Scientist: The target is a glutaredoxin family protein from a Candidatus Bathyarchaeota archaeon: MGELITVRVEGERSEHGVFVFALSTCGWCKRTKEFLRENDVAFEYVDVDKCTMDEKREVGRILKERDVPLGFPVTIVDDEVVISGFKPDEFREALGL

The starting antibody Fv is: VH: QVQLVESGGGVVQPGRSLRLSCAASGFTISDYNMHWVRQAPGKGLEWVAVIWGFVGNTYYADSVKGRFTISRDNSKNTLYLQMNSLRAEDTAVYYCARGPPQGEDSEYYMLIWGQGTMVTVSS VL: DIQMTQSPSTLSASVGDRVTITCRASQSDSYYLAWYQQKPGKAPKLLIYKASTLQSGVPLRFSGSGSGTEFTLTISSLQPDDFATYYCQQGYVRVTFGQGTKVEIK

Predicted starting complex, target first:
Amino acid sequence: MGELITVRVEGERSEHGVFVFALSTCGWCKRTKEFLRENDVAFEYVDVDKCTMDEKREVGRILKERDVPLGFPVTIVDDEVVISGFKPDEFREALGL
Amino acid sequence: QVQLVESGGGVVQPGRSLRLSCAASGFTISDYNMHWVRQAPGKGLEWVAVIWGFVGNTYYADSVKGRFTISRDNSKNTLYLQMNSLRAEDTAVYYCARGPPQGEDSEYYMLIWGQGTMVTVSS
Amino acid sequence: DIQMTQSPSTLSASVGDRVTITCRASQSDSYYLAWYQQKPGKAPKLLIYKASTLQSGVPLRFSGSGSGTEFTLTISSLQPDDFATYYCQQGYVRVTFGQGTKVEIK
Repeated sequence: MGELITVRVEGERSEHGVFVFALSTCGWCKRTKEFLRENDVAFEYVDVDKCTMDEKREVGRILKERDVPLGFPVTIVDDEVVISGFKPDEFREALGL
Repeated sequence: QVQLVESGGGVVQPGRSLRLSCAASGFTISDYNMHWVRQAPGKGLEWVAVIWGFVGNTYYADSVKGRFTISRDNSKNTLYLQMNSLRAEDTAVYYCARGPPQGEDSEYYMLIWGQGTMVTVSS
Repeated sequence: DIQMTQSPSTLSASVGDRVTITCRASQSDSYYLAWYQQKPGKAPKLLIYKASTLQSGVPLRFSGSGSGTEFTLTISSLQPDDFATYYCQQGYVRVTFGQGTKVEIK
């Protein structure tokens, strides 16, 4: 995600790399960010609806490479596990919670 | 008032090209997943293509991949389907459809549909 | 490539009958399914999404159930307005419709 301007959220649980592709107005995206904060998980996110056209194109490239399901949010754990939507059980499994 | 209106259908010979348009009103098309779905006379529905909201990623049914291109022009709030190398089996009514608002569910369904435009491919 | 198989292909029924239509997926990686109603010359109309959630304005006689690879649309008491063709639909990135079930007057 080197070209994207991201927001970093600090947390005590930083053993995993966590990145969230979000929309600033979407309910599931807000709940995902809240879940991560409540579990003290360090993560980065980008609000795609606030991105420039070039940034949106880069996000599209990243998601296409991973064959990601349609819809936001998309959470990527350790560049490997892809979770689409707000899925607390999948988050807990991927993050050891 | 949310509305989708297709146009550009007609009769064409095999091997020729045709471009369909879908004019959207009452919402911003770049915020939604937008689809083309077709229906051959007397047959069932067949999904053709989607363009994702915001990022603009595209996906196609195997039957049309490499021949058809879905696109949008955000300044005109219009969805397009460019159909190249047309075959008789492409004969159908073509619908455009809008998916749900993103960030509510990852489920894929089509809530808003246009009236359709007829494409006939025959010699 | 997920296939959706509807049964029956055609169903003859009378007003007041309980009608059941089944949709089977060749593989289950989708966790929700939608049902559509279509009348001749008209665009499809969404009836049910997430397998069992009624779309706003759809009569309560319609219901959906199922999970995994088998899903069912039920009309508890068929009305004259319900003679139509019904389609199931599944998919995330790529969408697949069932072949349709035509409900005809007996």

Colleague: All structures and binding outcomes here are predicted by computation rather than measured.

Scientist: Numbering each chain sequentially, would you expect heavy p.Asp105Gly with light p.Tyr31Gly to bind less well than the start?

Colleague: No, better binding is expected, and this mutant becomes the incumbent. In CDR-H3, heavy Asp105 only grazes target Trp28, whereas glycine makes a backbone hydrogen bond with target Phe72. Losing the side chain may let the loop approach more closely. Heavy Trp52 also gains contact with target Gly71, and light Val93 with target Asp67. Light 31 has no stable contact either way, but the edits' effects cannot be separated.

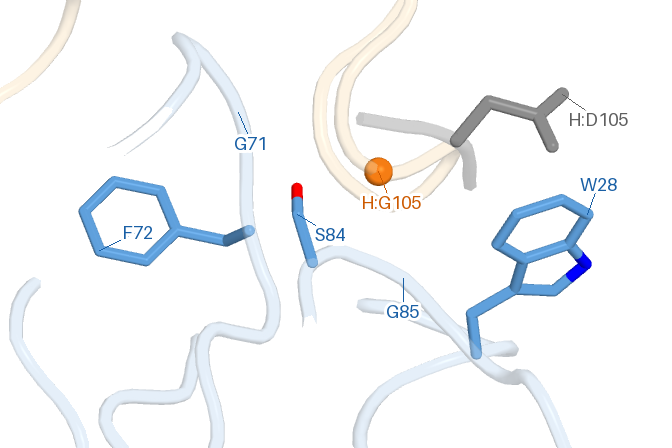
Heavy p.Asp105Gly near target Trp28 and Phe72, with the old binder overlaid on the new pose (old side chain gray, new orange, target blue). Each close-up shows one of several predicted models, with close polar atoms joined by dashes; the text counts only contacts that most of the models share.

Scientist: Is heavy p.Thr58Ser predicted to bind more tightly than the incumbent?

Colleague: No, predicted binding is essentially unchanged, so threonine stays. This CDR-H2 position hydrogen-bonds to target Lys64 through its backbone, which either residue supplies.

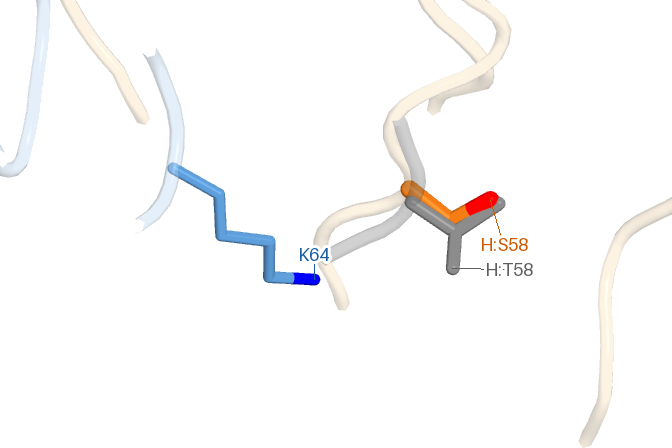
Heavy p.Thr58Ser beside target Lys64.

Scientist: Is heavy p.Trp52Tyr with heavy p.Phe54Arg favorable?

Colleague: No, it is predicted to be strongly unfavorable. In CDR-H2, heavy Trp52 lies against target Leu63 and the loop from Val68 to Phe72, while heavy Phe54 meets target Leu23 and Asp49. The mutant cannot be placed reliably. More polar side chains may suit this largely hydrophobic surface poorly, though neither edit can be blamed alone.

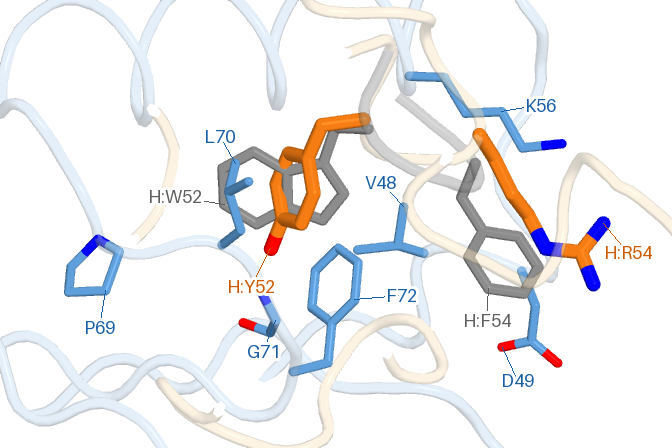
Heavy p.Trp52Tyr and p.Phe54Arg overlaid on the earlier pose, near target Asp49, Leu70 and Phe72.

Scientist: Does heavy p.Phe54Trp improve complementarity?

Colleague: No, modelled binding worsens. Tryptophan meets target Leu23 and Asp49 just as phenylalanine does, so the contacts don't explain the loss. Perhaps the larger ring fits less comfortably.

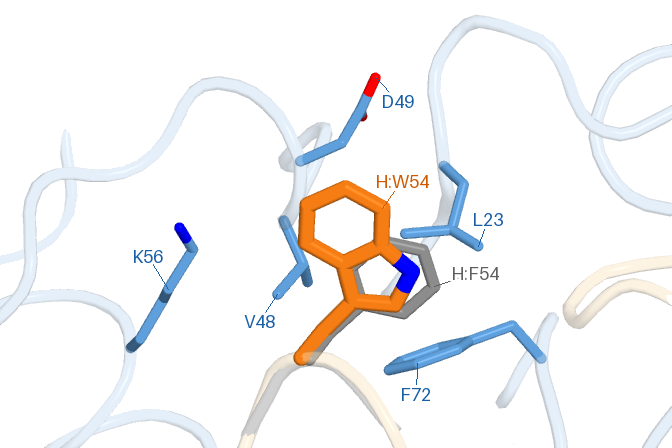
Heavy p.Phe54Trp beside target Leu23 and Asp49.

Scientist: Does heavy p.Tyr59Gln make the binder less effective?

Colleague: No, it is predicted to be about equally effective, and the incumbent stays. Glutamine gives up this CDR-H2 tyrosine's contact with target Leu70. Heavy Trp52 also loses target Val68, and the hydrogen bonds from heavy Thr58 and Gly105 disappear. Why these losses cost so little is unclear.

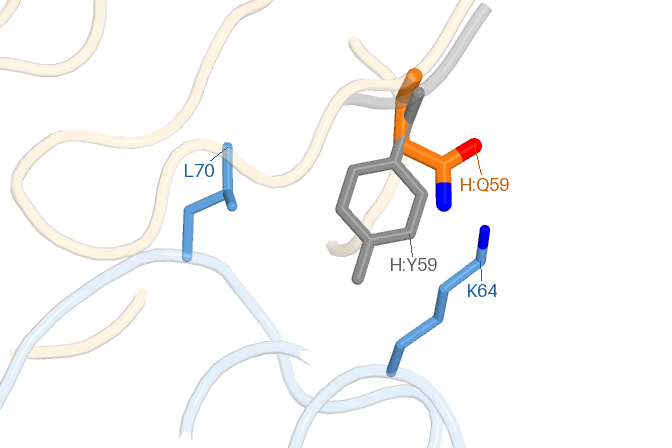
Heavy p.Tyr59Gln near target Lys64 and Leu70.

Scientist: Does heavy p.Gly105Asp with light p.Val93Leu damage the interface?

Colleague: Yes, binding is expected to suffer. Restoring aspartate trades the backbone bond with target Phe72 for a glancing contact with target Trp28. Light 93, in CDR-L3, rests against target Asp67 either way, so the heavy edit seems the likelier cause.

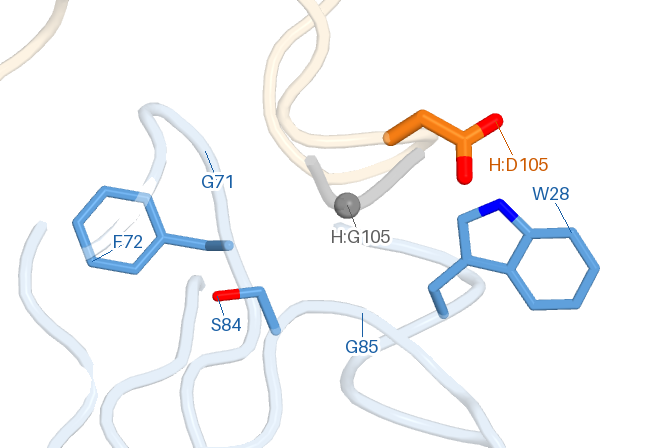
Heavy p.Gly105Asp near target Trp28 and Phe72.

Scientist: Would light p.Tyr92Leu be expected to bind less well than the incumbent?

Colleague: No, comparable binding is predicted, and tyrosine stays. Both residues at this CDR-L3 position sit against target Pro69, suggesting that the contact needs no aromatic ring.

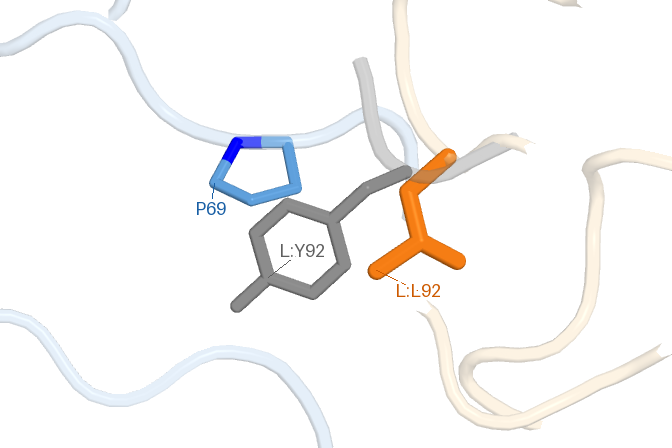
Light p.Tyr92Leu beside target Pro69, with the old binder overlaid on the new pose.

Scientist: Does heavy p.Gly53Ala with heavy p.Gly105Ala tighten predicted binding?

Colleague: No, computed binding is weaker. Heavy 53, in CDR-H2, just brushes target Phe72 before and after. Heavy Ala105 settles against target Trp28 but lacks the backbone bond to target Phe72, and heavy Trp52 loses target Val68. Even a methyl group may restrict a loop shape that glycine allows, although either edit could be responsible.

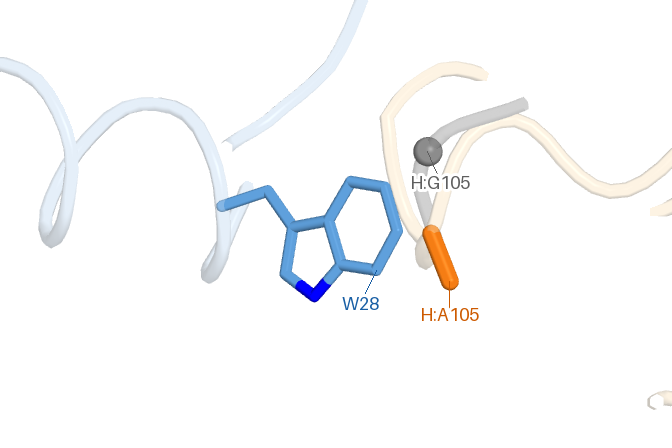
Heavy p.Gly105Ala beside target Trp28, with the old binder overlaid on the new pose.

Scientist: Could you say whether heavy p.Ser106Asp is favorable?

Colleague: It is predicted to be neutral and is not kept. This CDR-H3 serine skims target Pro69, Leu70 and Ser84; aspartate skims target Leu70, Ser84 and Lys87. The opposite charges may meet too loosely to help.

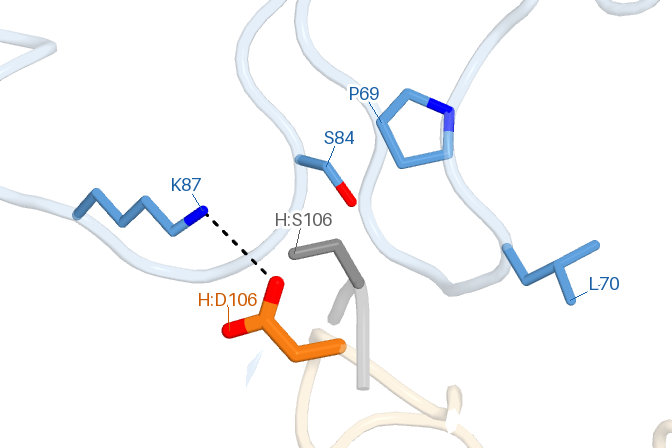
Heavy p.Ser106Asp near target Pro69, Leu70, Ser84 and Lys87.

Scientist: Does heavy p.Phe54Leu improve the fit?

Colleague: No, predicted binding worsens. Leucine keeps target Asp49 and adds target Val48, Lys56 and Phe72, but loses target Leu23. Elsewhere, heavy Asn33 reaches target Leu70, heavy Gln102 gains a backbone bond with target Phe72, and heavy Trp52 loses target Val68. Extra contacts need not help: since tryptophan also fares worse, this site probably prefers phenylalanine's size and shape.

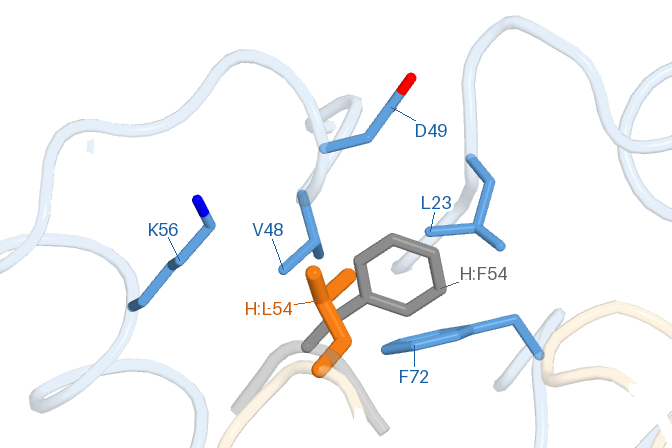
Heavy p.Phe54Leu among target Leu23, Val48, Asp49, Lys56 and Phe72.

Scientist: Does heavy p.Gly103Asp with light p.Tyr92Val render the binder less effective?

Colleague: Yes, far less effective in the predictions. Heavy Gly103, in CDR-H3, lightly touches target Cys26, Trp28, Phe72 and Pro73. Aspartate presses against target Cys26, while heavy Gln102 gains a backbone bond with target Phe72. Light Val92 retains target Pro69. Crowding a charge against the target may be costly, but the light edit could contribute.

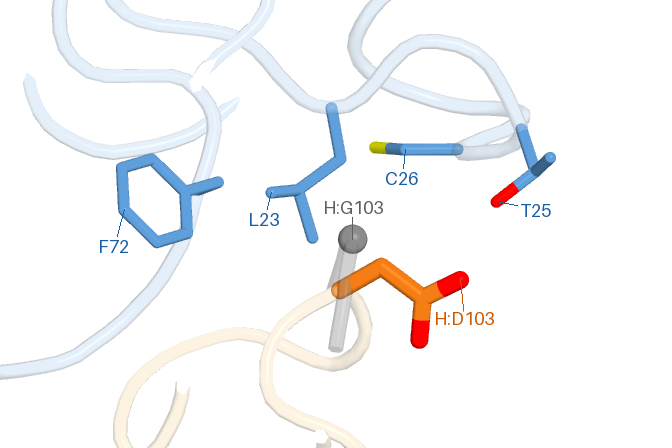
Heavy p.Gly103Asp near target Cys26 and Phe72.

Scientist: Can you tell me whether heavy p.Val55Ala with light p.Tyr92Leu damages the interface?

Colleague: Yes, binding is expected to suffer greatly. Heavy Val55, in CDR-H2, nestles against target Val59 and Gly60 on a helix, and light Tyr92 against target Pro69. No dependable pose emerges for the mutant. Because the light edit alone is neutral, the heavy edit is the likely cause, perhaps because alanine covers too little of the helix.

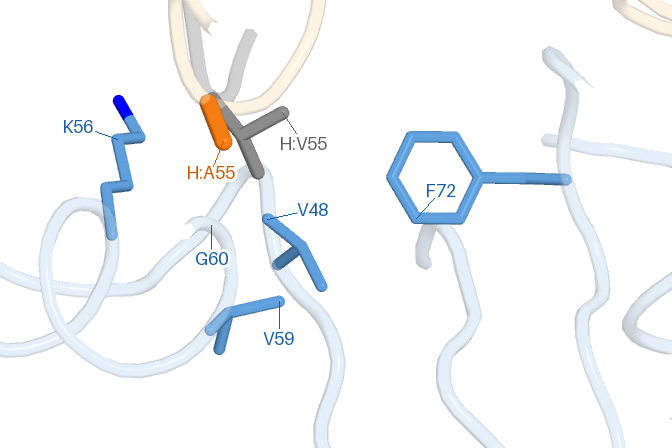
Heavy p.Val55Ala overlaid on the earlier pose, near target Val59 and Gly60.

Scientist: Would you expect light p.Tyr92Arg to bind less well than the incumbent?

Colleague: No, better binding is expected, making this the new incumbent. Arginine keeps the contact with target Pro69 and adds a backbone-to-backbone hydrogen bond with target Leu70, despite the like charge of target Lys87 nearby. Heavy Glu104 gains a hydrogen bond to the backbone of target Gly27. Meanwhile, heavy Trp52 loses target Val68, heavy Gly105 its bond with target Phe72, and light Val93 target Asp67. The benefit may come from the loops resettling.

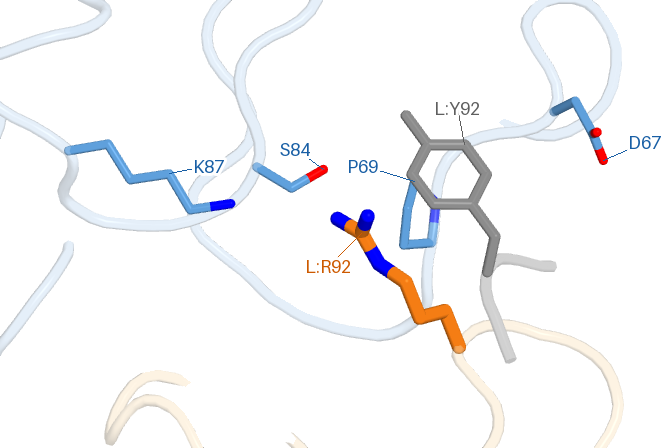
Light p.Tyr92Arg near target Asp67, Pro69 and Lys87.

Scientist: Is heavy p.Trp52Phe with heavy p.Glu104Asp expected to bind more tightly?

Colleague: Yes, tighter binding is predicted, and both edits join the incumbent. Where tryptophan contacts target Leu63 and Leu70, phenylalanine lies along target Leu70, Gly71 and Phe72. The shorter heavy Asp104, in CDR-H3, loses the bond to target Gly27 and only grazes target Trp28, while heavy Asn33 gains a hydrogen bond to target Leu70's backbone. The smaller ring may seat better against this loop, though neither edit is isolated.

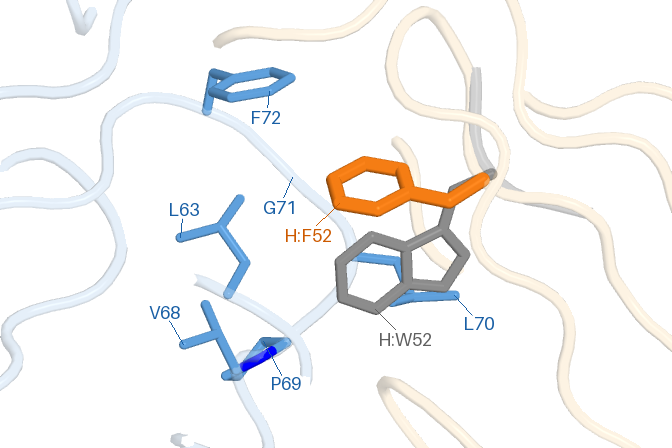
Heavy p.Trp52Phe near target Leu63, Leu70, Gly71 and Phe72.

Scientist: Is heavy p.Tyr59Glu with heavy p.Gly105Asp a favorable change?

Colleague: No, it is computed to be highly unfavorable. In the incumbent, heavy Tyr59 leans on target Lys64 and Leu70, and heavy Gly105 brushes target Trp28. The mutant's placement is too uncertain to give contacts. Two added carboxylates may be costly to bury, and losing glycine may constrain the loop.

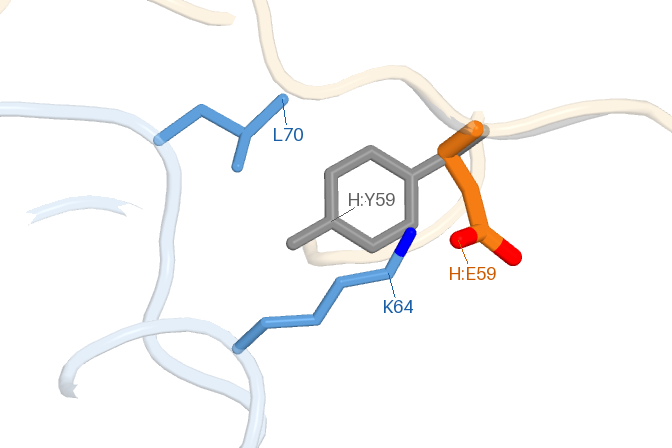
Heavy p.Tyr59Glu overlaid on the earlier pose, near target Lys64 and Leu70.

Scientist: Which design is best overall?

Colleague: The one carrying heavy p.Trp52Phe, p.Glu104Asp and p.Asp105Gly with light p.Tyr31Gly and p.Tyr92Arg. It is predicted to bind far better than the start, with a confidently modelled interface.

Its sequence is: VH: QVQLVESGGGVVQPGRSLRLSCAASGFTISDYNMHWVRQAPGKGLEWVAVIFGFVGNTYYADSVKGRFTISRDNSKNTLYLQMNSLRAEDTAVYYCARGPPQGDGSEYYMLIWGQGTMVTVSS VL: DIQMTQSPSTLSASVGDRVTITCRASQSDSGYLAWYQQKPGKAPKLLIYKASTLQSGVPLRFSGSGSGTEFTLTISSLQPDDFATYYCQQGRVRVTFGQGTKVEIK

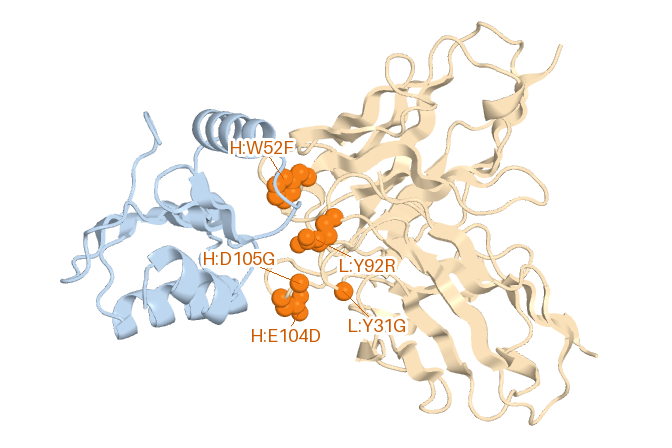
The final complex, with the target pale blue, the binder pale orange and side chains that differ from the start as orange spheres.

Scientist: What does this target want from a binder?

Colleague: The predictions favor covering the target loop from Pro69 to Phe72, especially Leu70, with nonpolar and aromatic side chains: heavy Val50, Phe52, Tyr59 and Tyr108, and light Val93. Heavy Asn33, heavy Glu107 and light Arg92 hydrogen-bond to that loop's backbone, and arginine is the best residue tried at light 92.

They also favor phenylalanine at heavy 54, against target Leu23 and Asp49, and probably valine at heavy 55, against target Val59. Heavy Asn57 and Thr58 add hydrogen bonds along that same helix. Glycine appears preferable at heavy 103 and 105, near target Trp28, though that evidence comes from paired edits. Heavy 58 tolerates serine, heavy 59 glutamine and heavy 106 aspartate.

The predictions argue against resizing heavy Phe54, trimming heavy Val55 or giving those two glycines side chains. They also suggest caution with charge at heavy 54 and 59.